# Reading an antibody interface, swap by swap

The target is a TPR repeat-containing protein from Desulfatibacillum aliphaticivorans: MLGKFDQAEPLYKRAMQITEKTYGRNNPNTANVLFNTGLLCYSRKEYKKAVELVAEATDIMEKTLGADHPETIRYKDNLKNLRKMMD

The starting antibody Fv, numbered sequentially along each chain: VH: QVQLVQSGAEVKKPGASVKVSCKASGYISPGEAISWVRQAPGQGIEWMGWIILQDGLNNYAQKVQGRVTMTTDRSTSTAYMDLRSLRSDDTAVYYCARTYIGGDSEEASEFAFDVWGQGTTVTVSS VL: DVVMTQSPLSLPVTLGQPASISCRSSQSLLDPPDPVDLNWFQQRPGQSPRRLIYKVSNRSSGVPDRFSGSGSGTDFTLKISRVEAEDVGFYYCMQYSVVPTTFGGGTKVEIK

In silico complex, binder last:
């Protein structure tokens, strides 16, 4: 790997700026950007950041679509699995 | 050498569900994932999502969110793709393919879609 | 989503002659200093796709050296130096630098 590497952070910042302007912070589309960015952080072994982003995405999904929504449940399951890896 | 073997062809009616399996043989590394794609008759290839075999982490294509569930059975090294509320335009050959998630960038690139299952034809018709 | 546009859609070739397939992305796949994650696949009639090339120019194991890949940015090329009868089928490019992963529409190679 050459030069600066934390590629998740530039992608996260750019995508979040566009998404928040278009949909606002508390929106399922914003949650999706956070979730995808969190999994990208996971793929680059940035596990603490991955948990933070997926947890924030899950909170948004619970507040917008509700705890029983299939996508909220999927987000929660991913968060649980990520946290389990940190143990 | 890893091989991926998929379940057999399915014929379904609109509104039904289908569950396709993809069994991996050989050693399974912690970052190994199964990607699912589909190819409608006479059409190109559409990515549907991936799931990591060892831990169940997953990501779905936005187009199929809400209708797809991807799961794994660690004891049999098998990935599953369950597609619900089938429509006629879900008629396709469904493939699983190997990749790596959570490895370094060289490993992820070298093993991206390097091994494919034989395909599972799903036909949705009245 | 990044759109991958292949040309030509149909490529009739004479046995023993070269063939060239183009793949163009709707946005640059180059993100310096990172490598470009672009693959080429062959799908023979009735078969699953088979990876030929990964990371633009790396041949997969068991792929004949008549296949080569090149390109950068938005423009990528697969070349077959001398087409053989077994090369008939569809060819696809795929990018996985940007989420979601996307495939080109395919190029049919056939013997004229």
């Amino acid at each position: 790997m050459l030069g600066k590497f934390d590629q998740a952070e530039p992608l996260y910042k750019r995508a979040m700026q566009i998404t928040e302007k278009t949909y606002g912070r508390n929106n399922p589309n914003t949650a999706n950007v956070l979730f995808n960015t969190g999994l990208l952080c996971y793929s680059r072994k940035e596990y603490k950041k991955a948990v933070e982003l997926v947890a924030e995405a899950t909170d948004i999904m619970e507040k917008t679509l509700g705890a029983d929504h299939p996508e909220t449940i999927r987000y929660k399951d991913n968060l649980k699995n990520l946290r389990k890896m940190m143990d | 050498q890893v091989q991926l073997v998929q379940s057999g062809a399915e014929v379904k009616k609109p509104g039904a569900s289908v569950k396709v399996s993809c069994k991996a043989s050989g050693y399974i590394s912690p970052g190994e994932a199964i990607s699912w794609v589909r190819q409608a008759p006479g059409q190109g290839i559409e990515w549907m999502g991936w799931i990591i075999l060892q831990d169940g982490l997953n990501n779905y294509a936005q187009k199929v969110q809400g209708r797809v569930t991807m799961t794994t059975d660690r004891s049999t090294s098998t990935a599953y793709m369950d597609l619900r509320s089938l429509r006629s335009d879900d008629t396709a050959v469904y493939y699983c393919a190997r990749t790596y998630i959570g490895g370094d960038s060289e490993e992820a690139s070298e093993f991206a879609f390097d091994v494919w299952g034989q395909g599972t034809t799903v036909t949705v018709s009245s | 989503d990044v759109v991958m546009t292949q040309s030509p859609l149909s490529l009739p070739v004479t046995l023993g002659q070269p063939a060239s397939i183009s793949c163009r992305s709707s946005q640059s796949l180059l993100d310096p200093p990172d490598p470009v994650d672009l693959n080429w696949f062959q799908q023979r009639p009735g078969q699953s796709p088979r990876r030929l090339i990964y990371k633009v120019s790396n041949r997969s194991s068991g792929v004949p050296d008549r296949f080569s890949g090149s390109g950068s940015g938005t423009d990528f090329t697969l070349k077959i130096s001398r087409v053989e009868a077994e090369d008939v089928g569809f060819y696809y490019c795929m990018q996985y630098s940007v989420v979601p992963t996307t495939f080109g529409g395919g190029t049919k190679v056939e013997i004229k």

Every structure and binding outcome here is a computational prediction, not a measurement.

## Round 1: heavy N58→D

Problem: What happens to affinity when heavy N58→D is introduced?

Solution: Predicted affinity falls. In CDR-H2, heavy N58 hydrogen-bonds to target R74 and N78. Aspartate might seem a natural partner for arginine, but the variant cannot be placed reliably on the target. Perhaps the site needs the hydrogen-bond donor that aspartate lacks. We keep asparagine.

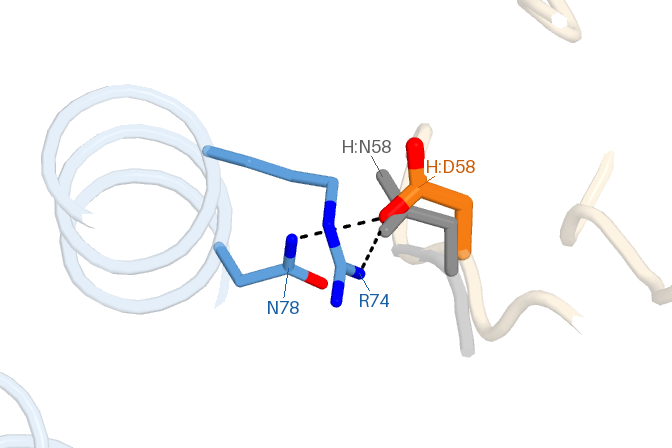
Heavy N58→D beside target R74 and N78, with the old side chain gray, the new one orange and target residues blue. Dashes in these pictures mark polar contacts in a single prediction; the text counts only contacts that most of the models share.

## Round 2: heavy W50→T

Problem: What happens to binding in the heavy W50→T variant?

Solution: It is predicted to drop sharply. Heavy W50, in CDR-H2, rests against target L39, while threonine yields no trustworthy pose. It is probably too small to cover that leucine, so tryptophan stays.

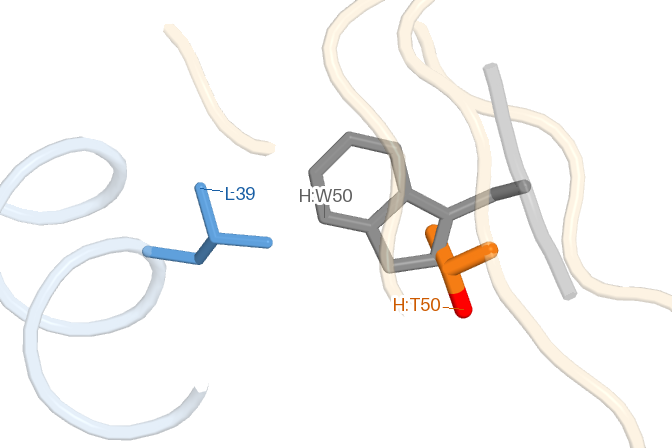
Heavy W50→T beside target L39.

## Round 3: heavy L57→W

Problem: Is binding diminished in the heavy L57→W variant?

Solution: Yes, greatly, by prediction. Heavy L57, also in CDR-H2, nestles among target Y42, N78, L82 and M85. With tryptophan, no convincing complex emerges, suggesting that this largely hydrophobic pocket has limited room. Leucine remains.

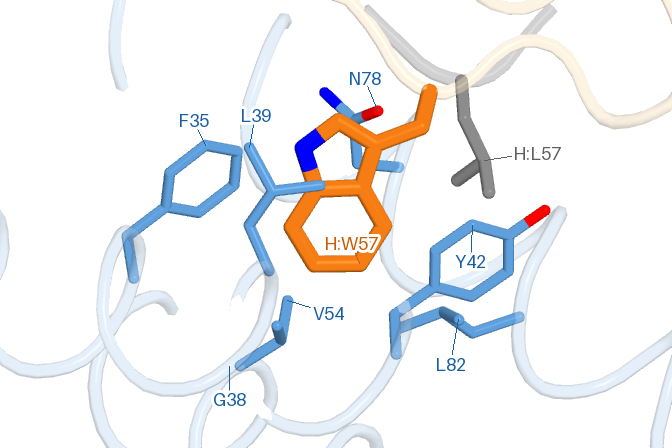
Heavy L57→W among target residues including L39, Y42, N78 and L82.

## Round 4: heavy D55→Q / heavy F111→P / light D31→W

Problem: Does heavy D55→Q / heavy F111→P / light D31→W affect binding?

Solution: It seems to: predicted binding improves, and all three swaps enter the working design. In CDR-L1, light D31 only grazes target Q7, whereas tryptophan lies against target L11 and L40. Heavy Q55, in CDR-H2, preserves a backbone hydrogen bond to target N81 and packing against M85. Heavy position 111, in CDR-H3, has no lasting contact either way. Covering the leucines is a plausible explanation, but no swap is isolated here.

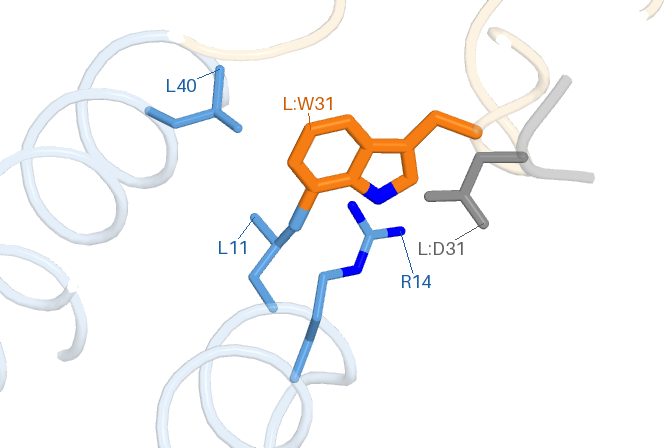
Light D31→W near target L11, R14 and L40, with the old binder laid onto the new pose.

## Round 5: heavy D104→G

Problem: What happens to affinity with heavy D104→G?

Solution: Predicted affinity holds about steady. Aspartate and glycine alike merely brush target K45 from CDR-H3, so there seems little to lose. Heavy L57 gains packing against target M85, without evident benefit. The working design stands.

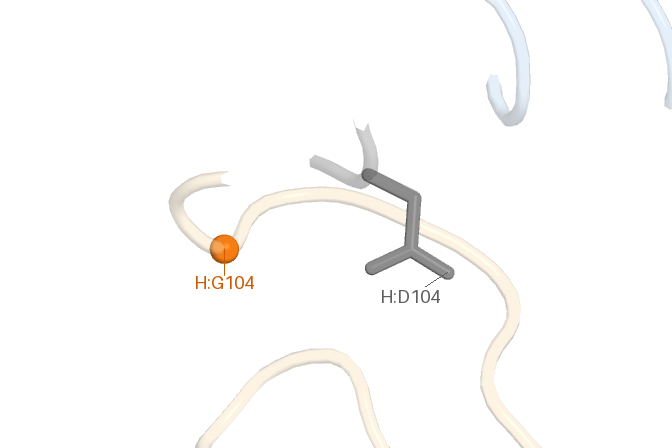
Heavy D104→G, with the old binder laid onto the new pose and no target residue close enough to draw.

## Round 6: heavy N58→D / heavy G103→Y / heavy D104→Q

Problem: What happens to binding in the heavy N58→D / heavy G103→Y / heavy D104→Q variant?

Solution: Modelled binding goes down steeply, and we discard the swaps. Beforehand, heavy N58 bonds to target R74 and N78, heavy G103 skims target S43, K45 and Y47, and heavy D104 grazes that same lysine. Afterward there is no dependable pose to inspect. Heavy N58→D is unfavorable alone in round 1, and the CDR-H3 swaps may compound that.

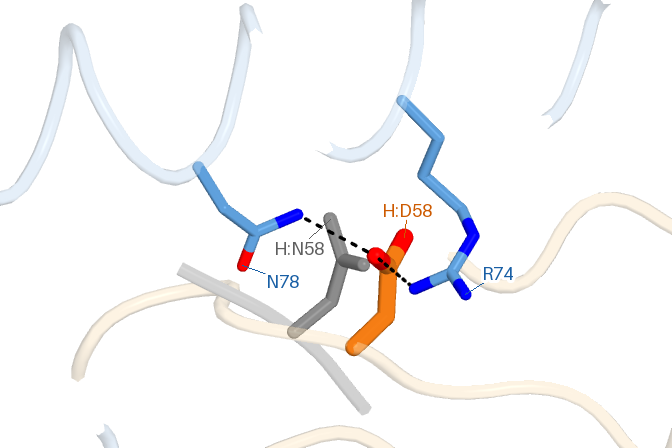
Heavy N58→D beside target R74 and N78.

## Round 7: heavy Q55→N

Problem: Is binding diminished in the heavy Q55→N variant?

Solution: No, it is predicted to be enhanced, and we adopt the swap. The shorter residue keeps the backbone hydrogen bond to target N81 but, in this model, releases M85. The pose shifts: heavy L57 trades target L39 for N81, light W31 trades target L40 for Q7, and light P32 gains a backbone hydrogen bond to target Q7. The benefit may come from this resettling.

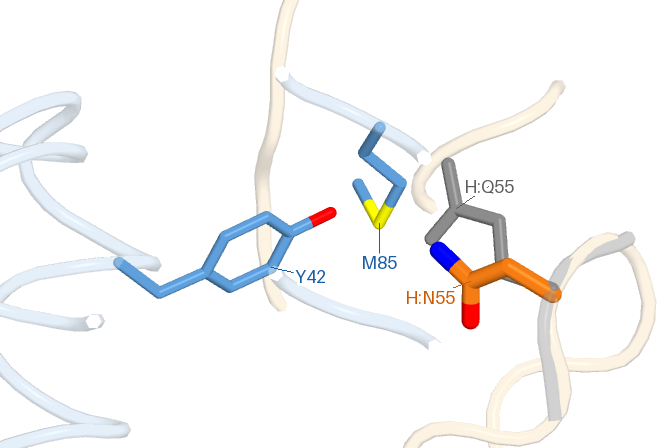
Heavy Q55→N near target Y42 and M85.

## Round 8: heavy I101→E / heavy E107→L / light D34→F

Problem: Does heavy I101→E / heavy E107→L / light D34→F affect binding?

Solution: It seems to: predicted binding weakens greatly, so none is kept. In CDR-H3, heavy I101 leans on target Y42 and glutamate does not, while heavy position 107 stays unengaged. In CDR-L1, light D34 touches target G3 and hydrogen-bonds to the K4 backbone; phenylalanine meets target Q7 and P10 instead. The pose moves, and light W31 and P32 lose target Q7. Either the lost packing or the rearranged light-chain contacts could be responsible.

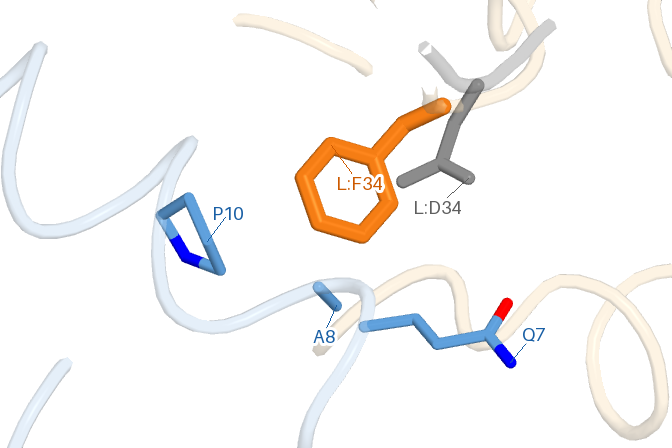
Light D34→F near target Q7, A8 and P10, with the old binder laid onto the new pose.

## Round 9: light T101→Y

Problem: What happens to affinity when light T101→Y is introduced?

Solution: Predicted affinity rises, and tyrosine joins the working design. Neither residue at this CDR-L3 position touches the target consistently. Elsewhere, light W31 and P32 let go of target Q7, and light V99 of target N36. The contacts do not explain the gain.

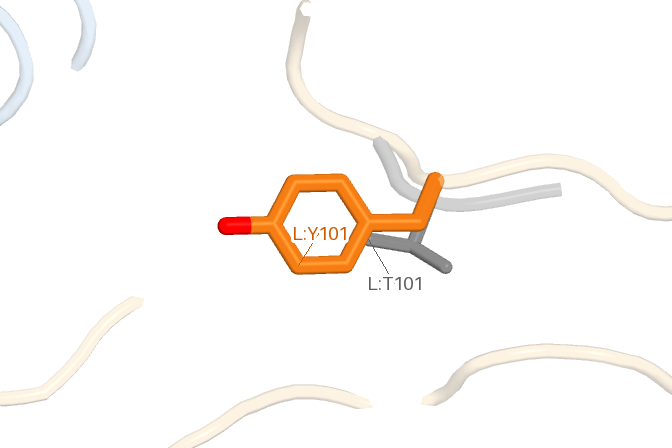
Light T101→Y, with no target residue close enough to draw.

## Round 10: heavy I52→A / heavy L57→D / heavy D104→K

Problem: What happens to binding with heavy I52→A / heavy L57→D / heavy D104→K?

Solution: Computed binding falls a long way, and we reject the set. Shrinking heavy I52, in CDR-H2, loses its packing against target Y42. Heavy D57 leaves the pocket that leucine fills and only grazes target Y23, in a different pose. Heavy D104 by now forms a salt bridge with target K45, which lysine cannot make. Each loss could contribute.

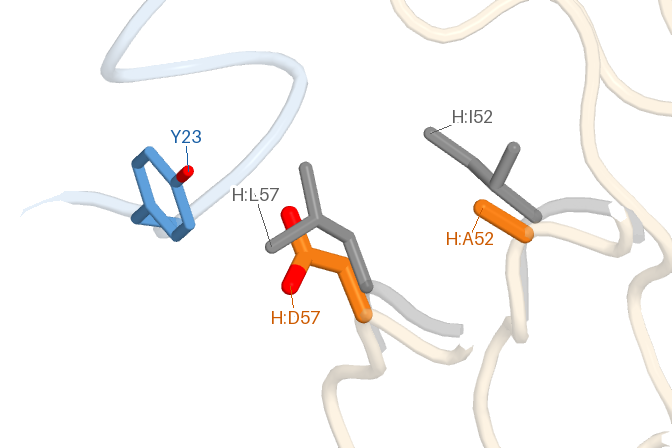
Heavy L57→D / heavy I52→A with target Y23, the old binder laid onto the new pose.

## Round 11: light N58→S

Problem: Is binding diminished in the light N58→S variant?

Solution: No, predicted binding is about the same. Neither side chain at this CDR-L2 position holds on to the target, which probably explains the indifference. The working design is unchanged.

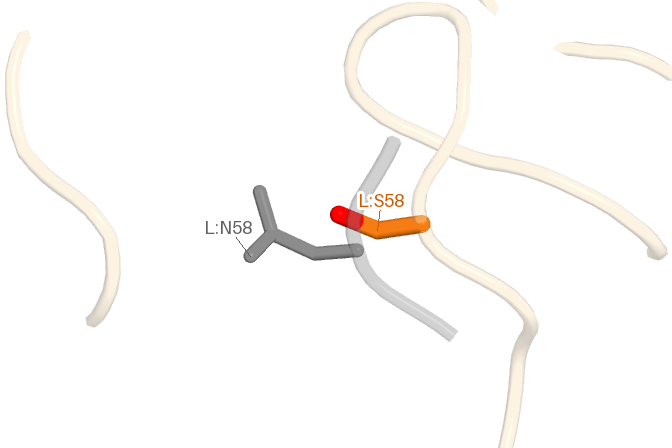
Light N58→S, with no target residue within drawing range.

## Round 12: light L30→D

Problem: Does light L30→D affect binding?

Solution: It doesn't appear to in the predictions. This CDR-L1 position makes no stable contact as leucine or aspartate. Heavy N55, back against target M85 in the working design, loses that contact at no clear cost. We retain leucine.

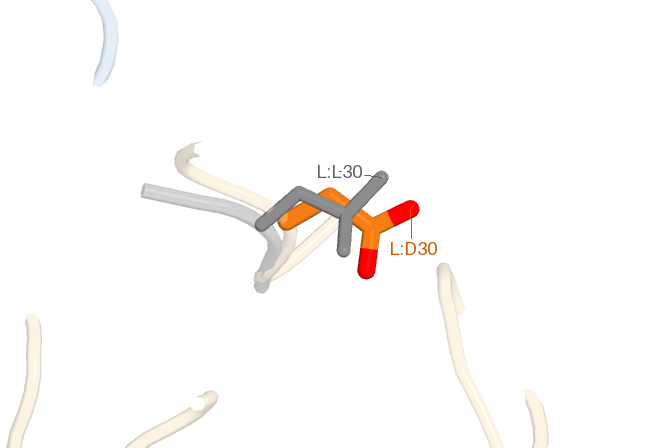
Light L30→D, with no target residue near enough to show.

## Round 13: heavy A112→S / light N58→S / light Y96→N

Problem: What happens to affinity with heavy A112→S / light N58→S / light Y96→N?

Solution: Predicted affinity holds roughly steady, and the working design stands. These positions, in CDR-H3, CDR-L2 and CDR-L3 respectively, lack persistent target contacts before and after. Heavy G103 and D104 gain backbone hydrogen bonds to target K45 and Y42 respectively, and heavy D104 meets target M85. Extra contacts need not mean a better design.

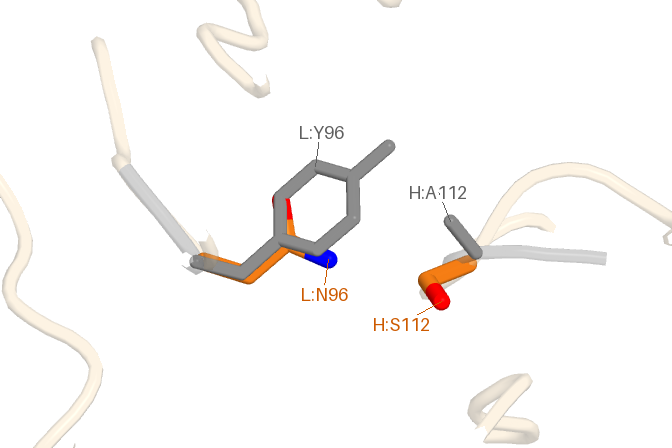
Heavy A112→S / light Y96→N, with no target residue close enough to draw.

## Round 14: heavy N58→T / light L30→D / light W31→D

Problem: What happens to binding in the heavy N58→T / light L30→D / light W31→D variant?

Solution: It is expected to go down, so we drop the swaps. Heavy T58 still hydrogen-bonds to target R74 and N78 but no longer packs against the arginine. Light D30 now brushes target L11. Light W31 covers target A8 and L40; aspartate instead touches target L11 and forms a salt bridge with R44, but sits near the target's negatively charged E9.

New contacts from light Q27 to the target L11 backbone and from light V99 to target N36 evidently do not compensate. Since light L30→D alone is neutral, suspicion falls on the other swaps, through lost packing or charge repulsion.

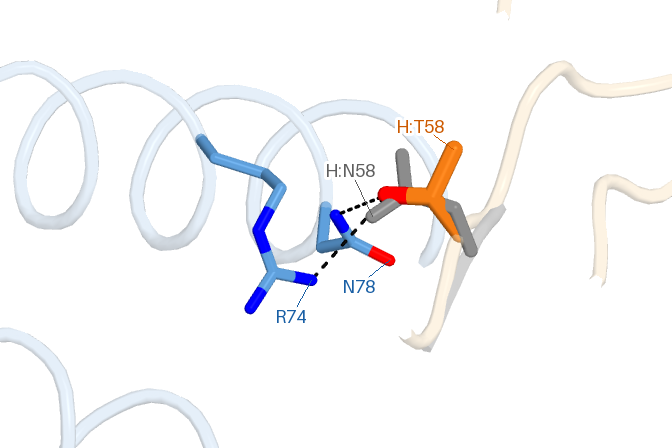
Heavy N58→T beside target R74 and N78.

## Round 15: heavy G56→S

Problem: Is binding diminished in the heavy G56→S variant?

Solution: No, modelled binding is essentially unchanged. Both residues only skim target N81 from CDR-H2, so a small side chain seems tolerated without adding anything. Glycine stays.

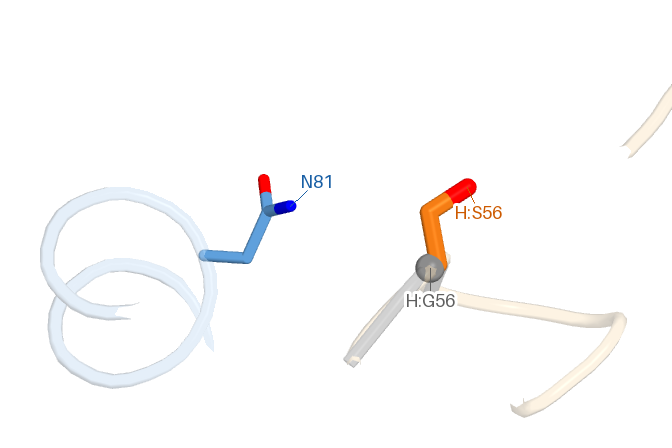
Heavy G56→S beside target N81.

## Round 16: heavy A112→S / light L30→D / light Y96→N

Problem: Does heavy A112→S / light L30→D / light Y96→N affect binding?

Solution: Not noticeably, by prediction. None of these loop positions engages the target steadily, before or after, and heavy N55 again parts from target M85 without apparent penalty. The swaps are left out.

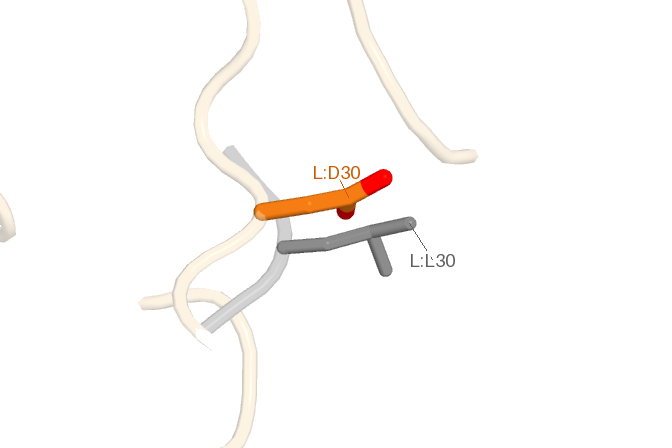
Light L30→D, with no target residue within drawing range.

## What this target wants

The best design carries heavy D55→N / heavy F111→P / light D31→W / light T101→Y: VH: QVQLVQSGAEVKKPGASVKVSCKASGYISPGEAISWVRQAPGQGIEWMGWIILQNGLNNYAQKVQGRVTMTTDRSTSTAYMDLRSLRSDDTAVYYCARTYIGGDSEEASEPAFDVWGQGTTVTVSS VL: DVVMTQSPLSLPVTLGQPASISCRSSQSLLWPPDPVDLNWFQQRPGQSPRRLIYKVSNRSSGVPDRFSGSGSGTDFTLKISRVEAEDVGFYYCMQYSVVPYTFGGGTKVEIK

It is predicted to bind far better than the start, and its interface is modelled with confidence.

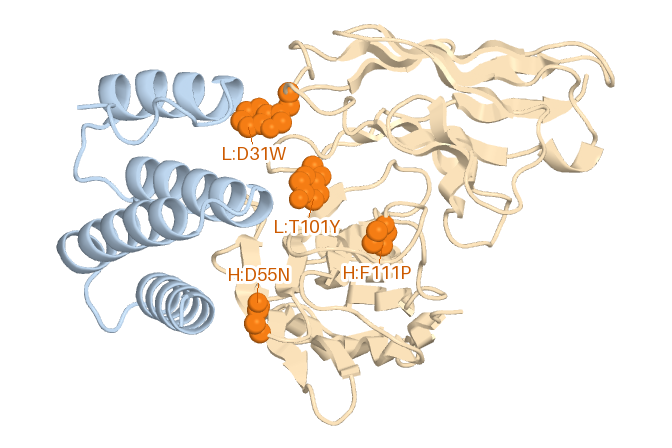
The final complex, with the target pale blue, the binder pale orange and side chains that differ from the start as orange spheres.

The predictions favor a hydrophobic center: a large aromatic at heavy 50 against target L39, aliphatic side chains at heavy 52 and 101 against target Y42, and leucine at heavy 57 among target Y42, L82 and M85. Around it, they favor asparagine at heavy 58, bonding to target R74 and N78, and at heavy 55, beside target N81. Heavy D104 pairs with target K45, though glycine is tolerated in an earlier design.

On the light chain, the favored design sets W31 against target A8 and L40, with V98 and V99 at target Y12. The tryptophan's contribution is never isolated, while light Y101 helps without a steady contact.

The predictions argue against shrinking heavy W50, putting tryptophan at heavy 57 or placing aspartate at heavy 58. Less certainly, because the swaps come in groups, they also discourage acidic residues at heavy 57, heavy 101 and light 31.